# Pairing a minibinder with a strand flanked by helices

This site poses two chemical problems at once. The backbone of a target strand offers hydrogen bonds that demand precise alignment, while the helices around it mix greasy side chains with charged ones. A binder has to fit both.

The target is an acetyl-CoA C-acyltransferase domain protein from Actinomycetes, possibly just one domain of it: MFKDQIVDAAYAEAGIGPEDISLAEVYDLSTALELDWYEHLGLCAKGEGEQLLRSGATTVGGRVPVNASGGLACFGEAIPAQAIAQVCELTWQLRGQAGDRQVEGARVGITANQGLFGNGSSVIVAR

We start from a 77-residue minibinder: SRFIIAASVYADDKLFSFIVLFDDDDDDESSLSAEEFRELIRKFDESGDDELLRLLLALFFLFNGTKVYGNFRIRRH

Modelled complex:
């Protein structure tokens, strides 16, 4: 599964694991896709994505906020710049420059993005 | 502050990863403006490779926002 491959490679390259992640930006065309990414990123066990969401852990102020930027609704699904927007958000967050969206303690962010034909990327930004 | 960027790309049945270290405290003024960055996005969008374009544009943003110190490694899996 390419989602696991890109995430495992990003973690290996950075020398960190899911327990280190402060926040994430994921492709969330639907809630189902977002929950799927929770699991592929290792933020929860397989099958537990809905439980992670319902616990509040992925909201701003939660244990591991996901899509503090507002996600795809703010960036547009069809715009090739979504990967850039995700990395920009993580960079702003790590610099303390996210304003009302600021995640307290932001230190390590990860992106998850995907295309139409089994293509994708994951970027870890850390300080 | 020292930043680490570690990235992976899966495209065309190939997996690549790389790592870059940079320090955003530098006074380097070589960054692109937001308008230049948007124009670069449009140019790469015309290439048709959405996943590579996304990653390259993310890298252009980060490199133009800070000075990149030359610890850059690419790995093909």
């Amino acid at each position: 599964m390419f989602k696991d491959q890109i995430v495992d490679a990003a973690y290996a390259e950075a020398g960190i694991g899911p327990e280190d992640i402060s926040l994430a930006e994921v492709y969330d065309l639907s809630t189902a896709l977002e929950l799927d990414w929770y699991e592929h990123l290792g933020l929860c066990a397989k099958g537990e994505g809905e439980q992670l969401l319902r616990s509040g852990a992925t909201t701003v102020g939660g244990r591991v906020p996901v899509n503090a930027s507002g996600g795809l609704a703010c960036f547009g699904e069809a715009i090739p710049a979504q990967a850039i927007a995700q990395v920009c958000e993580l960079t702003w967050q790590l610099r303390g420059q996210a304003g009302d969206r600021q995640v307290e303690g932001a230190r390590v962010g990860i992106t998850a993005n995907q295309g139409l034909f089994g293509n994708g990327s994951s970027v870890i930004v850390a300080r | 502050s020292r930043f680490i960027i570690a990235a992976s790309v899966y495209a065309d049945d190939k997996l690549f990863s790389f790592i870059v270290l940079f320090d955003d405290d530098d006074d380097d003024e070589s960054s692109l403006s937001a308008e230049e960055f948007r124009e670069l996005i449009r140019k790469f969008d015309e290439s048709g490779d959405d996943e590579l374009l996304r990653l390259l544009l993310a890298l252009f943003f980060l490199f133009n926002g800070t000075k990149v110190y030359g610890n850059f490694r690419i790995r093909r899996h």

Every structure here, and every verdict on whether binding rises, falls or holds, comes from computation rather than experiment. Each mutant carries two swaps in the binder and is compared with the parent sequence, meaning the best design so far.

## The paired strand and its surroundings

We begin with valine in place of Ile4, whose backbone hydrogen-bonds to target Ala126, and methionine in place of Leu53, which has no steady target contact. The pair is predicted to be neutral, and the parent sequence stays. Val4 keeps the bond, as expected of an interaction that needs no side chain, and Met53 makes no lasting contact either.

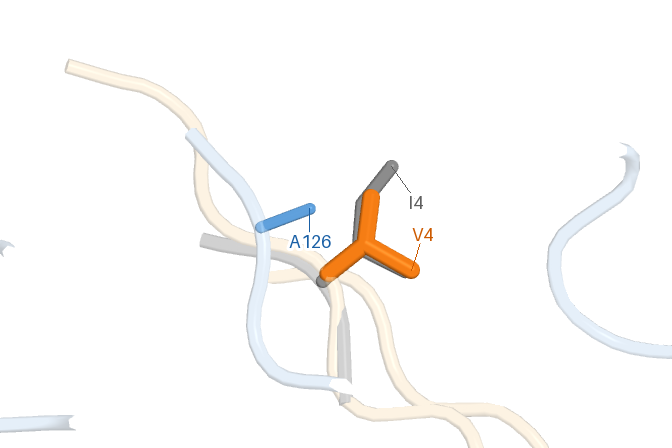
Valine in place of Ile4 near target Ala126, with the old side chain gray, the new one orange and target residues blue. Dashes in these pictures mark polar contacts in a single prediction; the description keeps to bonds found in a majority of the models.

Next come alanine in place of Val9, which grazes target Ile6, Gly120 and Ser121, and histidine in place of Phe18, which grazes target Glu13. Predicted affinity decreases, so neither is kept. Ala9 settles against Ser121, but binder Arg75 loses its salt bridge to Glu13. Both swaps remove hydrophobic bulk, which may loosen the binder's own fold.

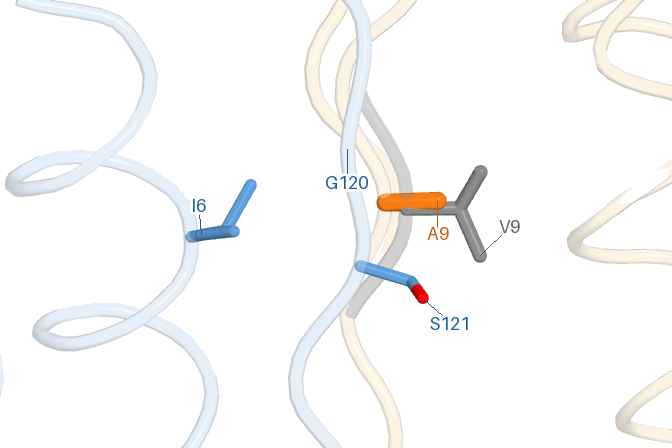
Alanine in place of Val9, with target Ile6, Gly120 and Ser121.

Now take tyrosine in place of Phe3, which lies against target Leu94, Arg95 and Arg127, and alanine in place of Ile41, which has no steady contact. This mutant is predicted to be harmless, and we keep the parent sequence. Tyr3 holds Leu94 and Arg127 but lets go of Arg95, so the added hydroxyl seems to offer little.

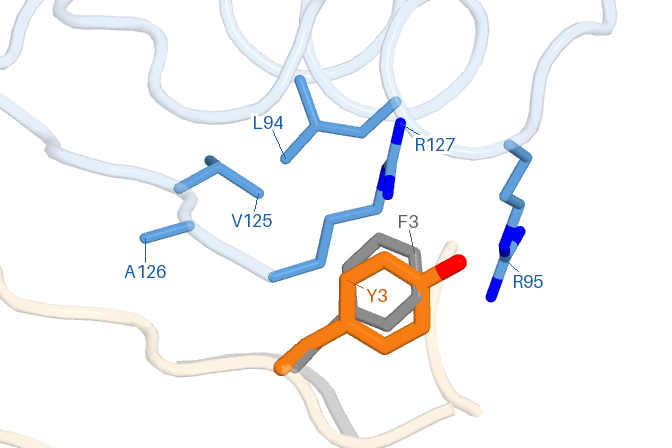
Tyrosine in place of Phe3, with target Leu94, Arg95 and Arg127.

The following mutant has proline in place of Ile5, which brushes target residues Val123 to Val125, and tyrosine in place of Glu51, which brushes target Gln114, Gly115, Asn119 and Gly120. By the model, it is far less likely to bind, and we drop it. No reliable bound structure emerges. Proline lacks an amide hydrogen and distorts strands, though the bulky tyrosine could equally be responsible.

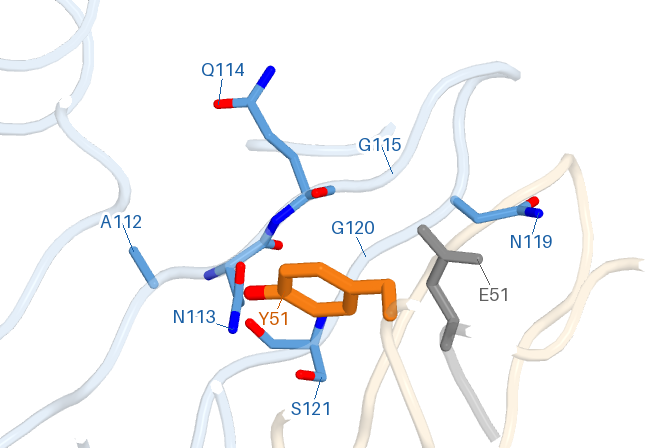
Tyrosine in place of Glu51, laid onto the earlier design's pose, near target Gln114, Gly115, Asn119 and Gly120.

Consider alanine in place of Ser8, together with leucine in place of that same Glu51. Ser8 touches target Ile6, Ala9 and Ala10, hydrogen-bonds to the Ile6 backbone and pairs with target Ser122. Predicted affinity is essentially unchanged, and so is the parent sequence. Ala8 loses the bond to Ile6 but keeps the packing and pairing, while Leu51 only skims the target. Binder Leu55 and Phe63 pick up target Ala83 and Arg95, respectively, perhaps offsetting the loss.

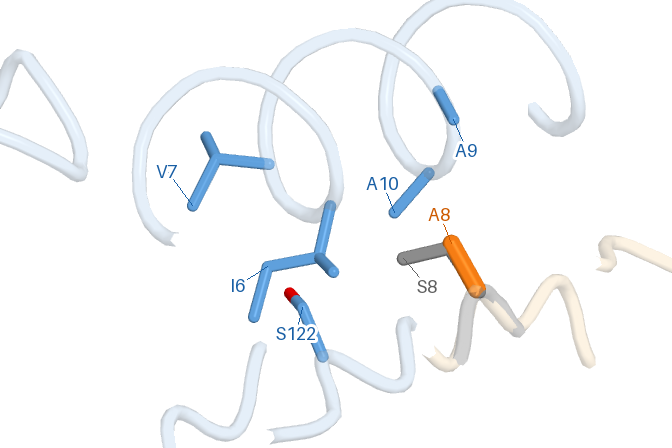
Alanine in place of Ser8, with target Ile6, Ala9, Ala10 and Ser122.

Then we have methionine in place of Ala6, again with tyrosine in place of the lightly engaged Glu51. Ala6 nestles against target Glu13 and Ala14 while its backbone pairs with target Ile124. The combination is predicted to be severely deleterious and is discarded. The model cannot place this binder with confidence. Methionine may overfill the space beside the target helix, but tyrosine is common to both unplaced mutants and remains a suspect.

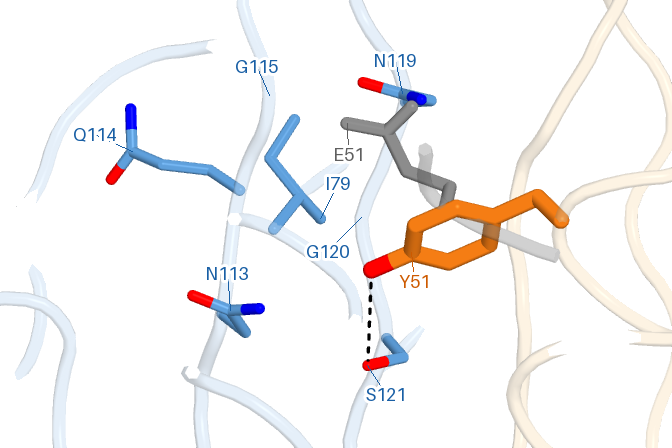
Tyrosine in place of Glu51, with target Asn113, Gln114, Asn119 and Ser121.

Here is leucine in place of Ile4, the backbone partner of target Ala126, with phenylalanine in place of Leu15, which rests on target Gln5, Ile6 and Ala9. Together they are predicted to impair binding, and both are set aside. Leu4 reaches target Ala14 and Phe15 keeps the old contacts, but binder Ser8 slips off Ala9 and Ala10. Possibly the larger ring props the binder's sheet away from that helix.

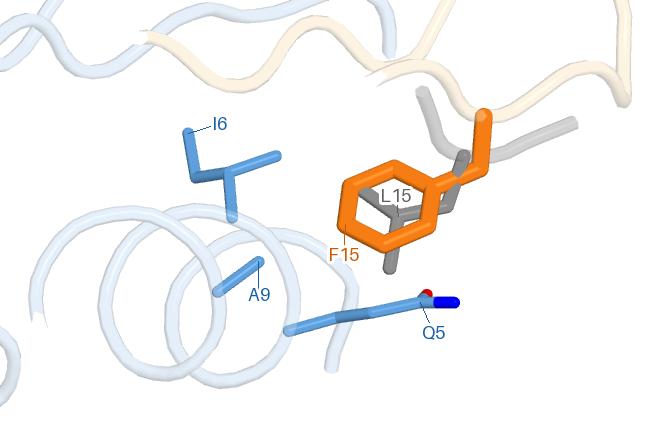
Phenylalanine in place of Leu15, with target Gln5, Ile6 and Ala9.

## The second helix and the strand beside it

In the binder's second helix we put alanine in place of Arg54, which leans on target Pro80. With it comes valine in place of Tyr69, a loop residue without steady target contact. Predicted affinity increases, and this mutant becomes the parent sequence. Ala54 sits against target Ile84, and binder Glu51 and Leu55 both reach target Ala83, although Ser8 and Leu15 give up some packing. Removing a long, charged side chain plausibly lets the helix settle onto this greasy patch, but Val69 may contribute too.

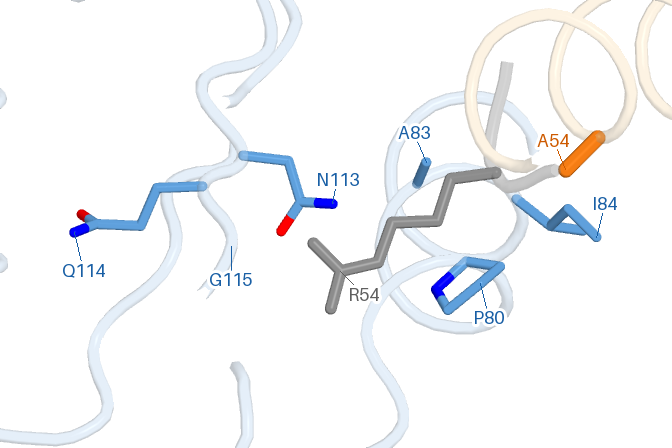
Alanine in place of Arg54, with target Pro80, Ala83 and Ile84.

Back on the strand, we try threonine in place of Ala6, tucked against target Glu13 and Ala14, and glutamate in place of Ala7, which touches target Val123. The swaps are predicted to be very harmful and go no further. The model finds no trustworthy arrangement for the complex. A branched side chain may crowd position 6, and a carboxylate buried against valine would pay heavily for shedding its water.

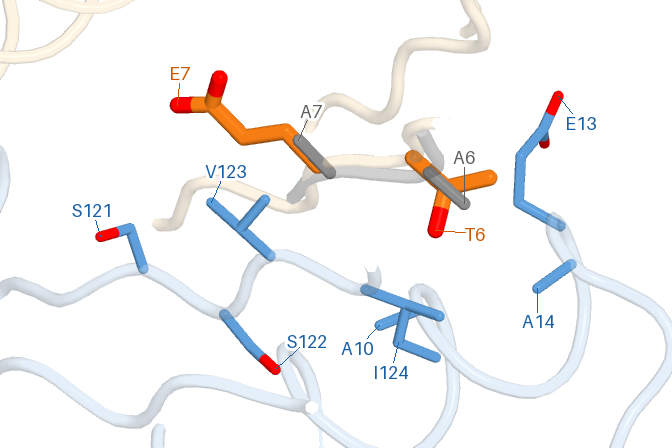
Threonine in place of Ala6 and glutamate in place of Ala7, with target Glu13, Ala14, Val123 and Ile124.

Nearby go tryptophan in place of Phe3, which contacts target Leu94, Arg95 and Arg127, and arginine in place of Ile4, held by its backbone to target Ala126. This pair is predicted to improve binding, and both enter the parent sequence. Trp3 keeps the old contacts and extends to target Thr91 and Val125. Arg4 retains the pairing, lies against target Ala14 and hydrogen-bonds to its backbone. The broader ring probably covers more nonpolar surface, while arginine suits the exposed carbonyls at a helix end. We cannot divide the credit.

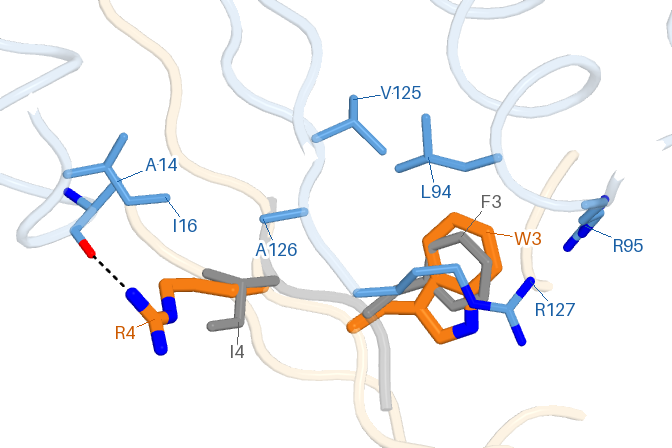
Tryptophan in place of Phe3 and arginine in place of Ile4, with target Ala14, Leu94, Arg95, Val125 and Ala126.

We turn to phenylalanine in place of Ser1, which hydrogen-bonds to target Arg127, and aspartate in place of Glu51. In the current parent sequence, Glu51 touches target Ala83 and hydrogen-bonds to target Asn113 and Ser121. Predicted affinity decreases sharply, so we keep neither. Phe1 merely rests on Arg127, Asp51 loses its hydrogen bonds, and binder Ala54 and Leu55 come away from target Ile84 and Ala83. Aspartate has the same charge as glutamate but, one carbon shorter, apparently lacks the reach.

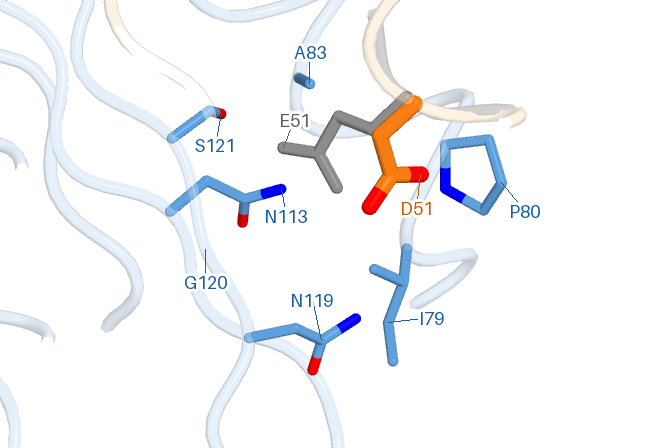
Aspartate in place of Glu51, with target Ala83, Asn113 and Ser121.

## The rim and the contacts it surrounds

At the rim, we have leucine in place of Arg2, which skims target Ala126 and Arg127, and glutamate in place of Gly48, which has no steady contact. The mutant is more likely to bind, by the model, and takes over as the parent sequence. Leu2 remains peripheral and Glu48 only brushes target Pro80, so the contacts do not explain the gain. Less positive charge near Arg127 is one possibility.

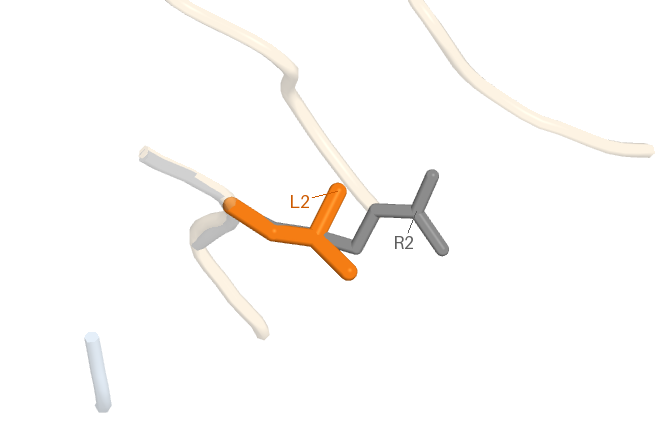
Leucine in place of Arg2, with no target residue close enough to draw.

Now comes alanine in place of Ile19, lightly touching target Glu13 and Ala14, with glutamate in place of Asp45, which sits against target Ala78. These swaps are predicted to be deleterious, and the parent sequence stands. Glu45 has no steady contact, and Ala19 only grazes Glu13. Aspartate may fit better beside Ala78, or trimming Ile19 may weaken the binder's sheet.

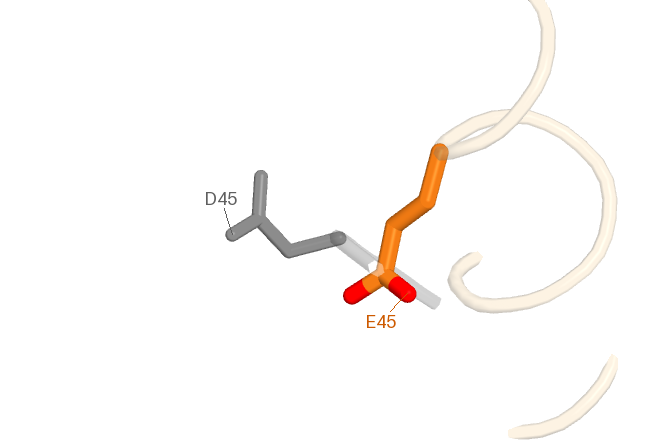
Glutamate in place of Asp45, with the old binder laid onto the new pose and no target residue close enough to draw.

Another mutant carries threonine in place of Ser17, which touches and hydrogen-bonds to target Glu13, and asparagine in place of His77, which has no steady contact. It is predicted to impair binding greatly, and we pass it over. Thr17 still has a hydroxyl, yet the bond disappears, and modest new packing elsewhere does not compensate. The extra methyl may turn the hydroxyl away, although the His77 swap cannot be excluded.

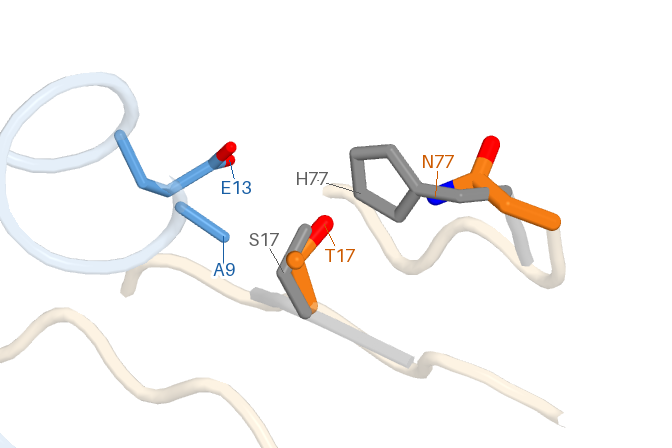
Threonine in place of Ser17, near target Ala9 and Glu13, in the mutant that also has asparagine in place of His77.

Take histidine in place of Arg4, which engages target Ala14 and Ala126, and leucine in place of Asp45, the neighbour of target Ala78. The prediction is that they are harmful, so neither is adopted. His4 preserves the backbone pairing but loses Ala14, and Leu45 leaves Ala78. Histidine is probably too short to reach the helix end, though either loss could matter.

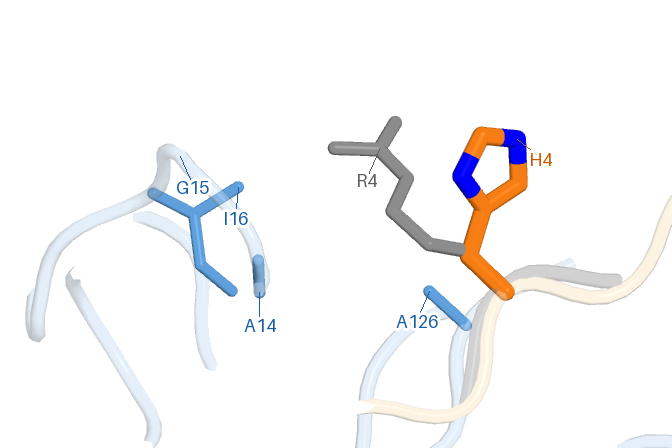
Histidine in place of Arg4, with target Ala14 and Ala126.

Next is glycine in place of Ala6, whose methyl meets target Glu13 and Ala14, with leucine in place of Phe18, which brushes target Glu13. The model makes this mutant much less likely to bind, and it is not carried forward. Gly6 still pairs with target Ile124 but loses its packing, despite a new salt bridge from binder Arg73 to Glu13. Glycine likely leaves a gap and a floppier strand, while Leu18, still marginal at the interface, could affect the fold.

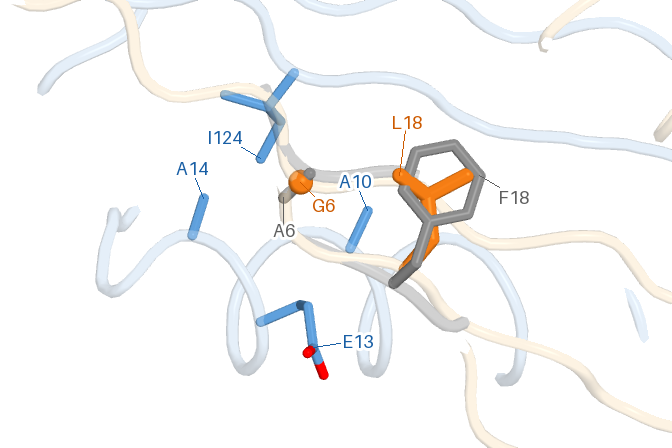
Glycine in place of Ala6 and leucine in place of Phe18, with target Glu13, Ala14 and Ile124.

Leucine in place of the peripheral Phe18 also appears alongside aspartate in place of Glu51, the hydrogen-bond partner of target Asn113 and Ser121. Predicted affinity decreases steeply, leaving the parent sequence as it is. Asp51 again loses those bonds, and binder Leu55 again parts from target Ala83. The repetition points to insufficient reach, although Leu18 has also appeared only in poorly scoring mutants.

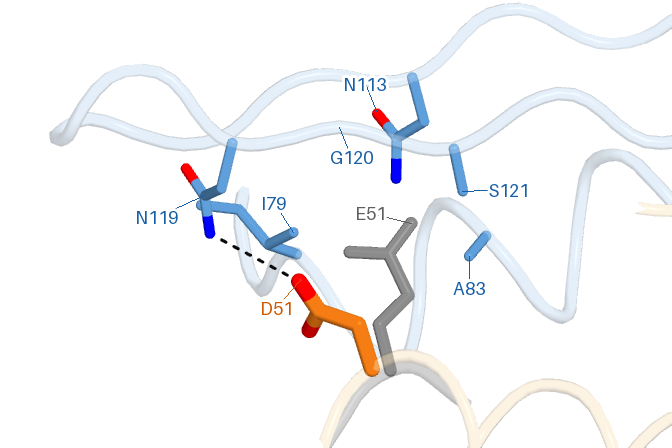
Aspartate in place of Glu51, with target Ala83, Asn113 and Ser121.

## The whole interface

The best design carries Leu2, Trp3, Arg4, Glu48, Ala54 and Val69. It has a confidently modelled interface and is predicted to bind far better than the starting design.

Its sequence is: SLWRIAASVYADDKLFSFIVLFDDDDDDESSLSAEEFRELIRKFDESEDDELLALLLALFFLFNGTKVVGNFRIRRH

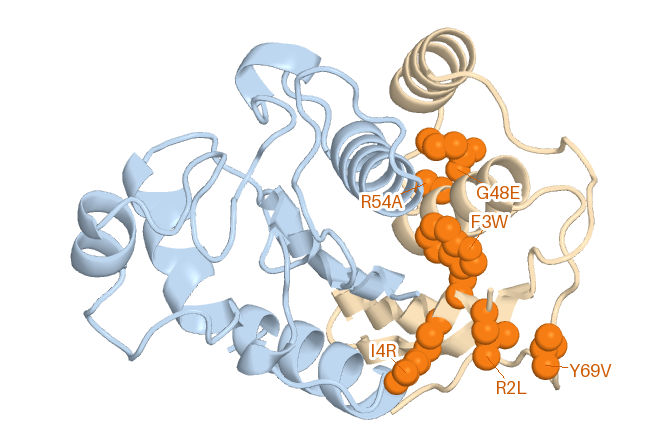
The final complex, with the target pale blue, the binder pale orange and side chains that differ from the start as orange spheres.

What does this target want? The predictions favor an unbroken binder strand, with positions 4, 6, 8 and 10 pairing to target Ala126, Ile124, Ser122 and Gly120. Along it they favor a broad aromatic at 3, a long hydrogen-bond donor at 4, alanine at 6 and 7, and a small residue at 8. Binder Ser17 and Arg75 supply polar partners for target Glu13.

On the helical side, they favor glutamate at 51, reaching target Asn113 and Ser121, a small nonpolar residue at 54 and aspartate at 45. Binder Phe37, Ile41, Leu55, Ala58, Leu62 and Phe63 cover the target helix from Ala81 to Trp92, although Ile41 was dispensable in an early mutant.

Since every swap came with a partner, the cautions are provisional. The predictions argue against proline in the paired strand, larger side chains or glycine at 6, charge at 7, threonine at 17, replacing Phe18, and aspartate or tyrosine at 51.